The target was a C40 family peptidase from Pontibacter, possibly one domain of a longer protein: MERDWIRAGGDAPAGELITYAMSLMGTPYKYGGTTDSGFDCSGFTSHVFQEFGVPISRSSTTQSEDGIAVSRDEAQPGDLVIFTGTNPHVREPGHVGIVISEPGDTISFVHSSSNGGVKISQVEGTGYDVRFLGVRRVL
The binder was a 68-residue minibinder, and it started from this sequence: QKRMLKALIKFLNRLKEYLAKFKRKKNSKENREYFGYEDGDDPEIQFKIALKVFKRIKKKFLEEQRKQ

Backbone model:
Amino acid sequence: MERDWIRAGGDAPAGELITYAMSLMGTPYKYGGTTDSGFDCSGFTSHVFQEFGVPISRSSTTQSEDGIAVSRDEAQPGDLVIFTGTNPHVREPGHVGIVISEPGDTISFVHSSSNGGVKISQVEGTGYDVRFLGVRRVL
Amino acid sequence: QKRMLKALIKFLNRLKEYLAKFKRKKNSKENREYFGYEDGDDPEIQFKIALKVFKRIKKKFLEEQRKQ
Repeated sequence: MERDWIRAGGDAPAGELITYAMSLMGTPYKYGGTTDSGFDCSGFTSHVFQEFGVPISRSSTTQSEDGIAVSRDEAQPGDLVIFTGTNPHVREPGHVGIVISEPGDTISFVHSSSNGGVKISQVEGTGYDVRFLGVRRVL
Repeated sequence: QKRMLKALIKFLNRLKEYLAKFKRKKNSKENREYFGYEDGDDPEIQFKIALKVFKRIKKKFLEEQRKQ
């Protein structure tokens, strides 16, 4: 089977992607989950991007290498934001979300958390600030 | 466009459910887990952010509809 190479993923508007991501709010967390019956952190991001024809890696570790690096100040809707796991002293990727804030604003993101499922969090003023590792642009 | 409108309606419905859950049982164990208070999240702030995002996207969608 042969597919002509599709351009849709490179042209997907970030607004549609984050609207879909936000429509999944309240979905429970599920270890290893990749469907709307339950997601883990990177299962959520990969599911959302796949709906728009933009394949990304399955784990938060490999997603931290997808696309290009973006400075914290330039994070924009549709970027991936990468965090450590729950031990912020171990500077290895362990969590991921989708940015919904505009460049220059405090980063807000939608993600699947073991503490509440699909929800919104902020980087500044929360435990995510010390866990912050970087931003990746895949769109 | 039908797909975007459908997603926007679903987004709005999730916001309504979020608000209803916040009002119903503040500080219950179930609500603490649902809202993620242990992450340092504030559900009032989360709702305000979600509403701001919803309004931004809705406005752009309506502007695009007027252009045909």

The binder sat against a mixed surface. Its helix 1 ran along a target helix with I18, T19, M22 and S23, and ended near M25. Helix 3 crossed to I100, E102 and the strand residues I120 and Q122. Between them, a short helix 2 and a loop faced N115, K119, S121 and Y128. Everything I describe, the structures as well as the outcomes, came out of computation, and nobody has yet checked any of it at the bench. Each design changed the best one so far, which I'll call the incumbent.

The first design carried V53L, in the middle of helix 3. For the binder with this swap, the modelled association with the target was favored over the incumbent, so V53L was carried forward. The old valine touched the target's I100; the leucine reached I18 as well. Leucine is the larger greasy side chain, and the extra oily contact probably helped. It seems to have outweighed two losses nearby, R56's hydrogen bond to the backbone of I100 and I57's contact with I18.

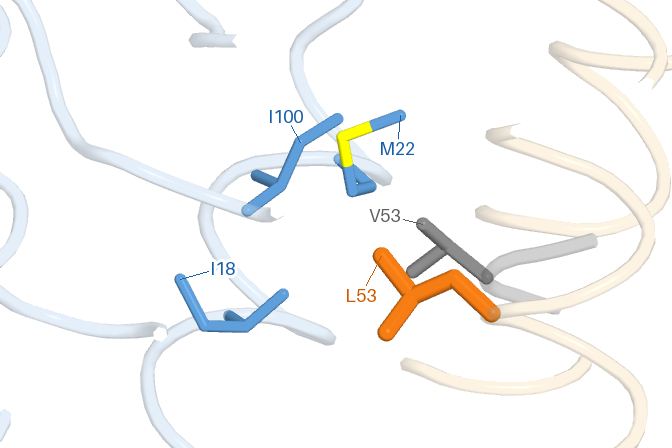
V53L beside the target's I18, M22 and I100, with the old side chain in gray, the new one in orange and the target's residues in blue. Here and below, any dashes link polar atoms that lie close in one sampled model; some don't hold up in repeat predictions, and the text doesn't count them.

Next came Q46H, near the start of helix 3. When introduced into this binder, the swap was predicted to impair binding, and the incumbent stayed. Q46 had rested against the target's I120 and S121 and hydrogen-bonded to Q122. Histidine kept I120 and gained a hydrogen bond to that residue's backbone, but lost both S121 and the bond to Q122. My inference is that the new polar contact did not make up for the old ones.

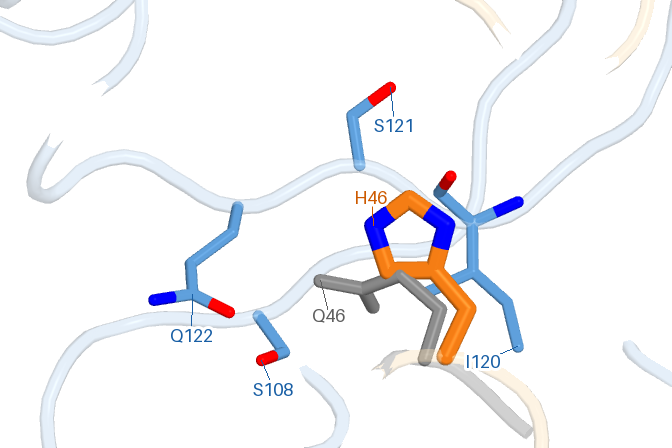
Q46H beside the target's S108, I120, S121 and Q122.

The next design made three swaps along helix 1, R3W+M4F+R14V. Relative to the incumbent, they made the binder a much poorer predicted binder of the target, and they were dropped. R3 had been only marginally near E51 and F52, whereas W3 lay against W5, E16 and F52. F4 kept methionine's neighbors, E16 and T19. At position 14, arginine had bonded to the backbone of S23 and touched S23 and M25; valine, with no polar group to offer, kept only M25. In the loop, the binder's D41 also let go of S121. The lost polar contacts may have cost more than the aromatic ones gained, but three swaps together can't tell us which was to blame.

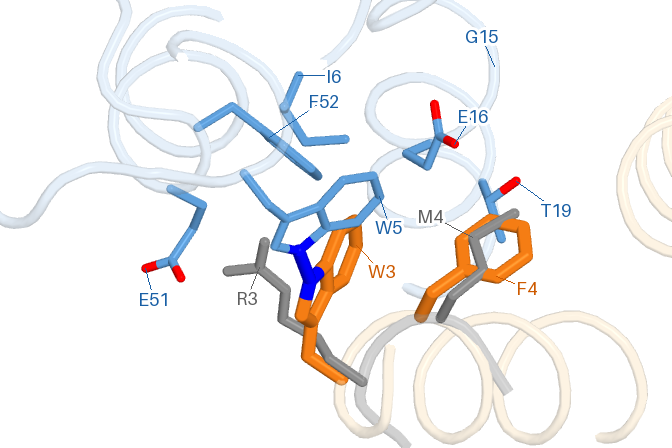
R3W and M4F beside the target's W5, I6, G15, E16, T19, E51 and F52.

Then Y18D, further along helix 1. It left the binder's hold on the target, versus the incumbent, far looser by prediction, and the incumbent stood. Y18 had lain against the target's M25. With aspartate there, the model could not settle on a way for the two proteins to dock, so there were no new contacts to read. A small, charged side chain is a poor partner for oily methionine, which is the likely reason.

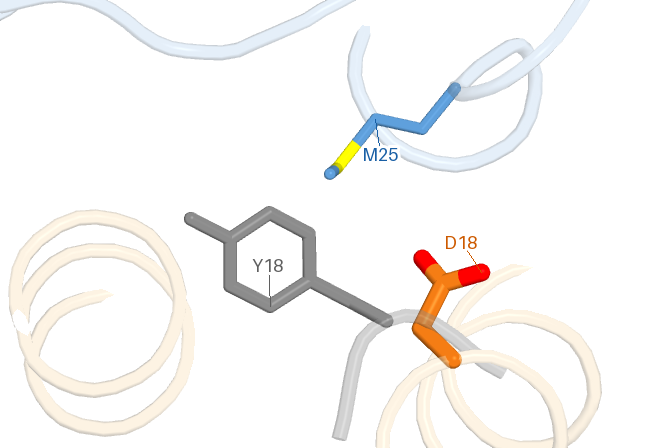
Y18D beside the target's M25.

The following design was changed by E33I+Y34V+I57D, two swaps in helix 2 and one in helix 3. What followed for predicted binding was severe impairment, and none of the three was kept. E33 had touched N115, Y34 had touched G116 and K119, and both had hydrogen-bonded to K119 through their own backbones. I57 had sat loosely near G15, I18 and T19. Again the model found no docking it could trust. A charge placed near oily I18 is one plausible culprit, but this design can't separate it from the other two swaps.

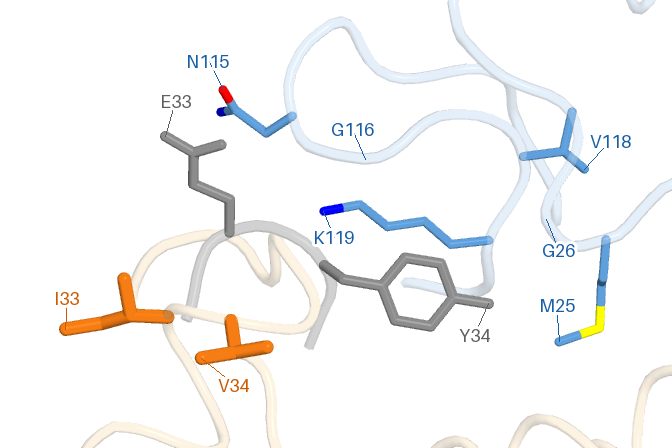
E33I and Y34V, with the variant laid onto the earlier design's pose, beside the target's M25, G26, N115, G116, V118 and K119.

Back to position 18, now with Y18L. What this swap did, basically, was leave predicted binding about as it was, and the incumbent kept its tyrosine. Leucine held the same contact with the target's M25. Elsewhere, Q46 gained a hydrogen bond to the backbone of I120, while D41 lost its contact with S121. Set beside the aspartate result, this suggests that the spot wants an oily surface and does not insist on an aromatic ring.

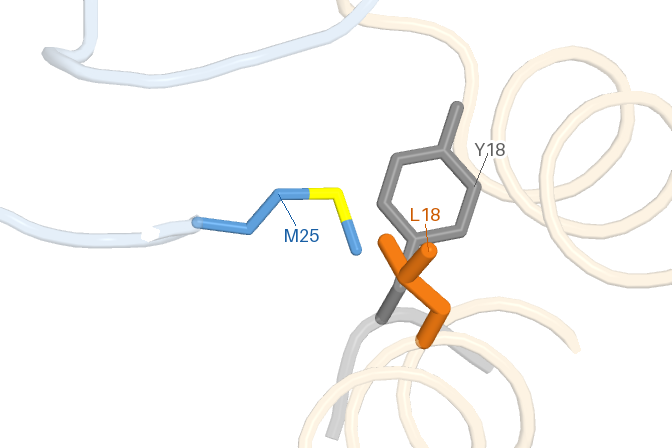
Y18L beside the target's M25.

The next design carried F11L+E33A+D39S, one swap each in helix 1, helix 2 and the loop. For this binder, the predicted association with the target was strongly disfavored relative to the incumbent, which stayed. F11 had covered T19 and M22. E33 had touched N115 and bonded to K119 through its backbone, and D39 had shared a backbone-to-backbone hydrogen bond with G127. No trustworthy docking came back. Leucine and alanine both offer less surface than the residues they replaced, which may have mattered, but the contacts don't say which swap did the harm.

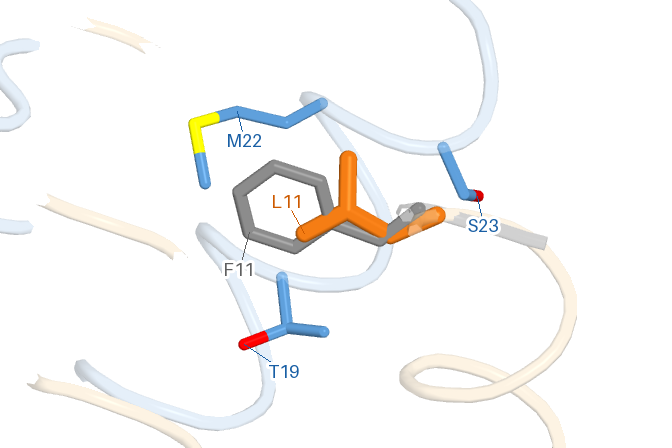
F11L beside the target's T19, M22 and S23.

Y34Q tested helix 2 with a single swap. When introduced into this binder, it was predicted to impair binding, and it was not carried forward. The tyrosine had rested against G116 and K119, with a backbone hydrogen bond to K119. The glutamine held no lasting contact with the target at all. Q46 did pick up a bond to the backbone of I120, evidently not enough to compensate. Losing the broad aromatic surface is the simplest explanation.

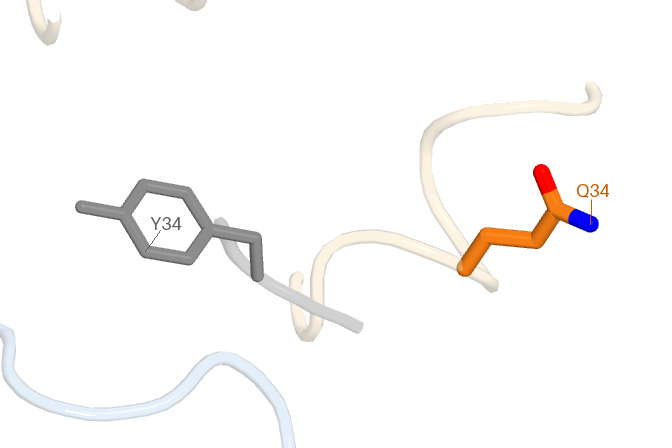
Y34Q, with the old binder laid onto the new pose; no target residue lies close enough to be drawn.

Then D39Q, in the loop. Relative to the incumbent, it made the binder an equivalent predicted binder, and the incumbent held its place. The backbone-to-backbone hydrogen bond with G127 survived, and the glutamine also touched Y128. Since that bond doesn't use the side chain, it makes sense that the swap was tolerated.

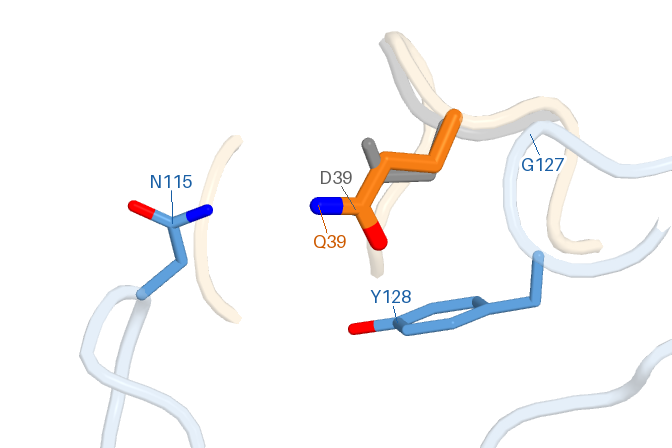
D39Q beside the target's N115, G127 and Y128.

I57S came next, in helix 3. It left the predicted hold of the binder on the target about as it was, and it was not adopted. The isoleucine had sat at the edge of G15, I18 and T19; the serine made a firmer contact with T19, including a hydrogen bond. In helix 1, F11 gained S23 while R14 lost its contact with that residue. A polar gain probably balanced an oily loss.

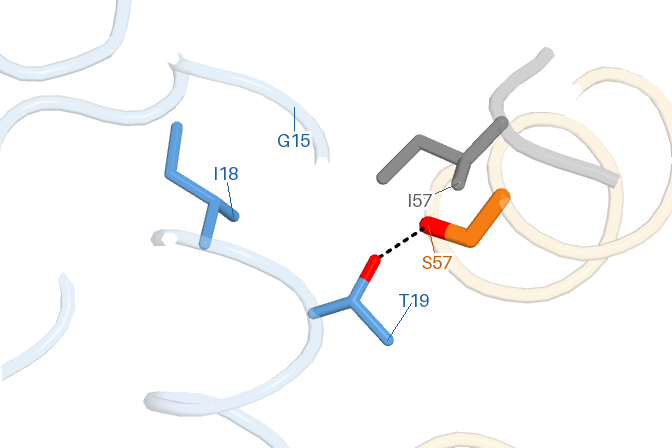
I57S beside the target's G15, I18 and T19.

The binder was next changed by L8F, in helix 1. What followed for predicted binding was severe impairment, and the incumbent remained. Both side chains touched T19, so the local contact looks unchanged, but the whole binder shifted. In the loop, E38 took up hydrogen bonds to S113 and Y128 and lay against Y128, while D41 lost S121. Phenylalanine is bulkier than leucine, and the shift may have been the price of making room for it.

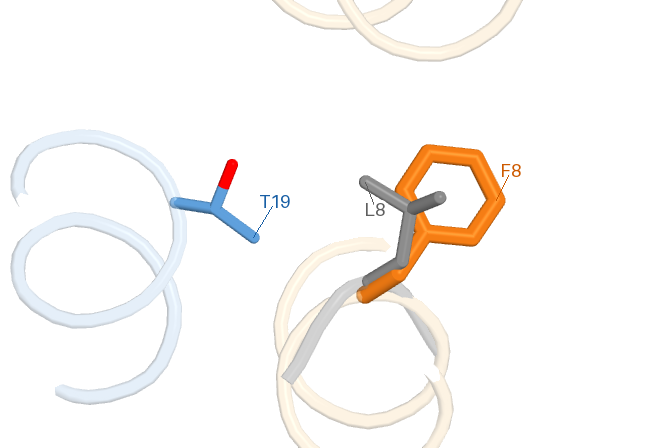
L8F beside the target's T19.

Position 46 returned with Q46T. What this swap did, basically, was boost predicted binding, and it joined V53L in a new incumbent. Threonine gave up S121 but kept both I120 and the hydrogen bond to Q122. The histidine had lost that bond, so a small side chain that can still make it seems to suit this strand.

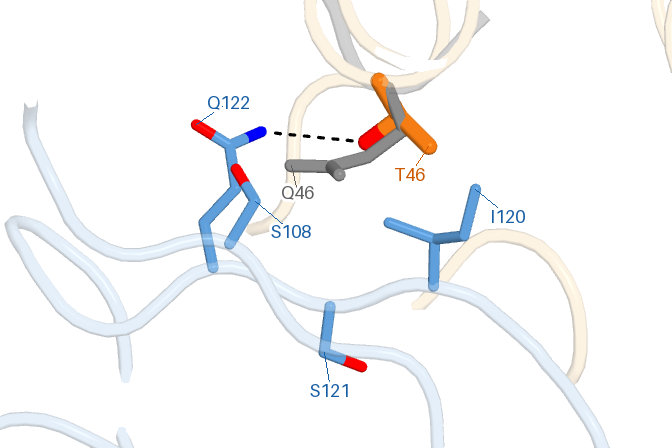
Q46T beside the target's S108, I120, S121 and Q122.

Then three swaps at once, A7N+K10Q+R56K, two in helix 1 and one in helix 3. For the binder carrying them, the predicted association was favored over the incumbent, and all three were carried forward. A7 had been only loosely near T19 and S23, while N7 made proper contact with T19 and Y20. Q10 kept lysine's contact with S23. K56 kept the salt bridge to E102, as its positive charge would allow, and added W5. Around them, the binder's R3 bonded to the backbone of E51 and met F52, and I57 reached W5. The wider contact fits the gain, though the credit can't be divided.

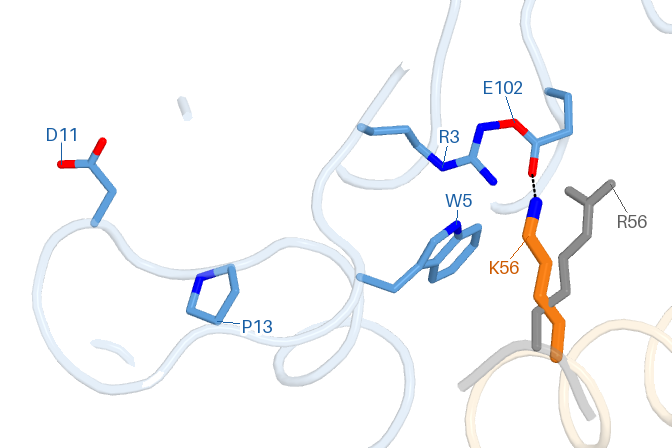
R56K beside the target's R3, W5, D11, P13 and E102.

The next design carried N7S+Y37K+I45F, in helix 1, the loop and helix 3. When introduced into this binder, the trio was predicted to impair binding badly, and the incumbent stayed. S7 kept T19 but lost Y20. Position 37 had no lasting contact before or after. F45 pressed on Q122, where isoleucine had been only nearby. The loop region changed more: D39 bonded to S113 and Y128 but lost its backbone link to G127, D41 lost its bond to the backbone of Q122, and Y34 came away from K119. That disturbance may explain the drop, but no single swap can be blamed.

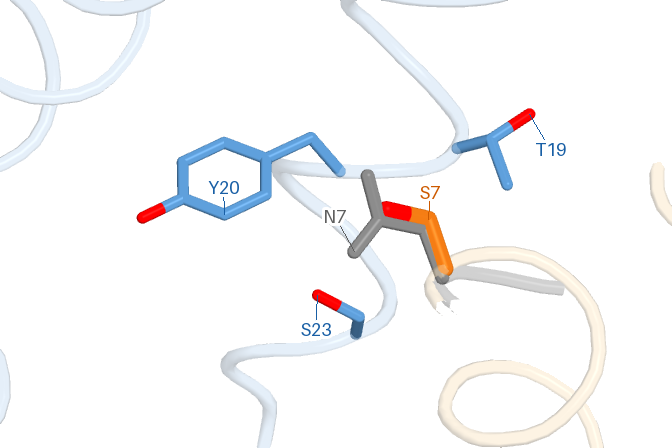
N7S beside the target's T19, Y20 and S23.

K6R followed, in helix 1. Relative to the incumbent, it made the binder an equivalent predicted binder, and it was not taken up. Neither side chain had a lasting contact with the target, and both are positively charged, so little was likely to change.

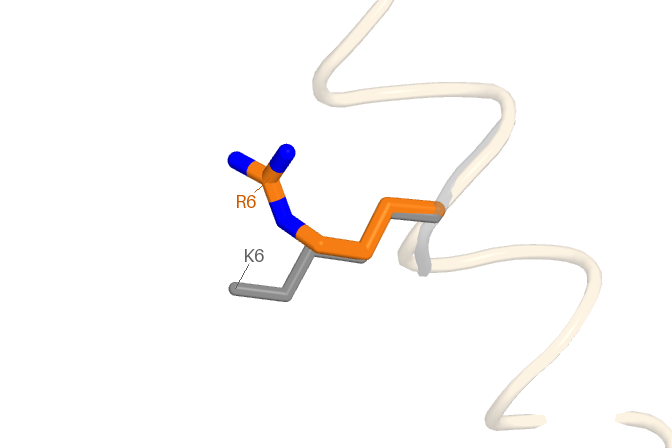
K6R, with no target residue close enough to be drawn.

Then K60Y, toward the end of helix 3. It left the binder's hold on the target, versus the incumbent, far looser by prediction, and the lysine stayed. Both residues touched I6, yet the binder moved. The loop gained a D39 bond to N115, a backbone bond from G40 to G127 and a salt bridge from D41 to K119. Helix 1 paid: F11 lost T19, and R14 lost S23 entirely. The bulkier ring may have forced the shift.

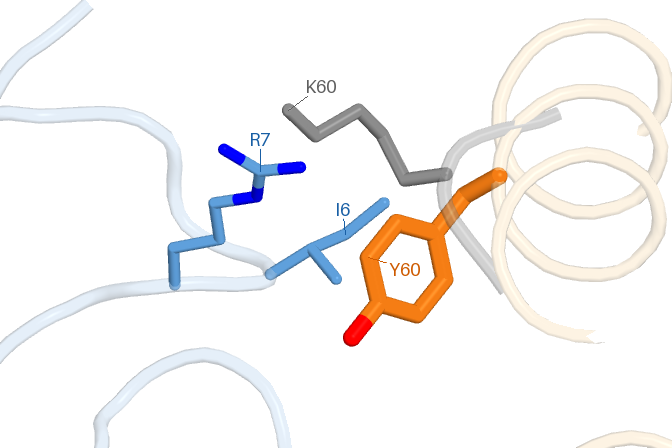
K60Y, with the old binder laid onto the new pose, beside the target's I6 and R7.

That was the last design. The overall best carried V53L+Q46T+A7N+K10Q+R56K, and it was predicted to bind far better than the starting binder: QKRMLKNLIQFLNRLKEYLAKFKRKKNSKENREYFGYEDGDDPEITFKIALKLFKKIKKKFLEEQRKQ

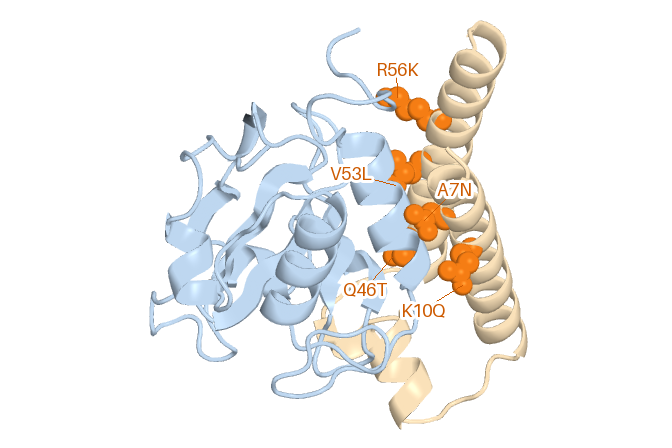
The whole final complex, with the target in pale blue, the binder in pale orange and the side chains that differ from the start shown as orange spheres.

So what does this target want from a binder? The predictions favor an oily core, with leucine at 53 among W5, I18, M22 and I100, and leucine rather than phenylalanine at 8, against T19. Position 18 needs an oily face toward M25; tyrosine and leucine served equally, and aspartate did not. Phenylalanine at 11 looks worth keeping, though its loss was only tested in company.

Around that core, the predictions favor selective polar contacts. Threonine at 46 did best, glutamine came next and histidine last, in line with keeping the bond to Q122. Tyrosine at 34 should stay over K119. A positive charge at 56 pairs with E102, and arginine at 14 probably earns its place at S23, though it too was only changed alongside others. Asparagine at 7 came in with a winning group, so its own share is unknown.

Some positions are forgiving: 39 accepted glutamine, 57 accepted serine and 6 accepted arginine. What the predictions warn against is a negative charge facing M25, and added bulk at 8 or 60, where the local contact survived but the binder as a whole moved.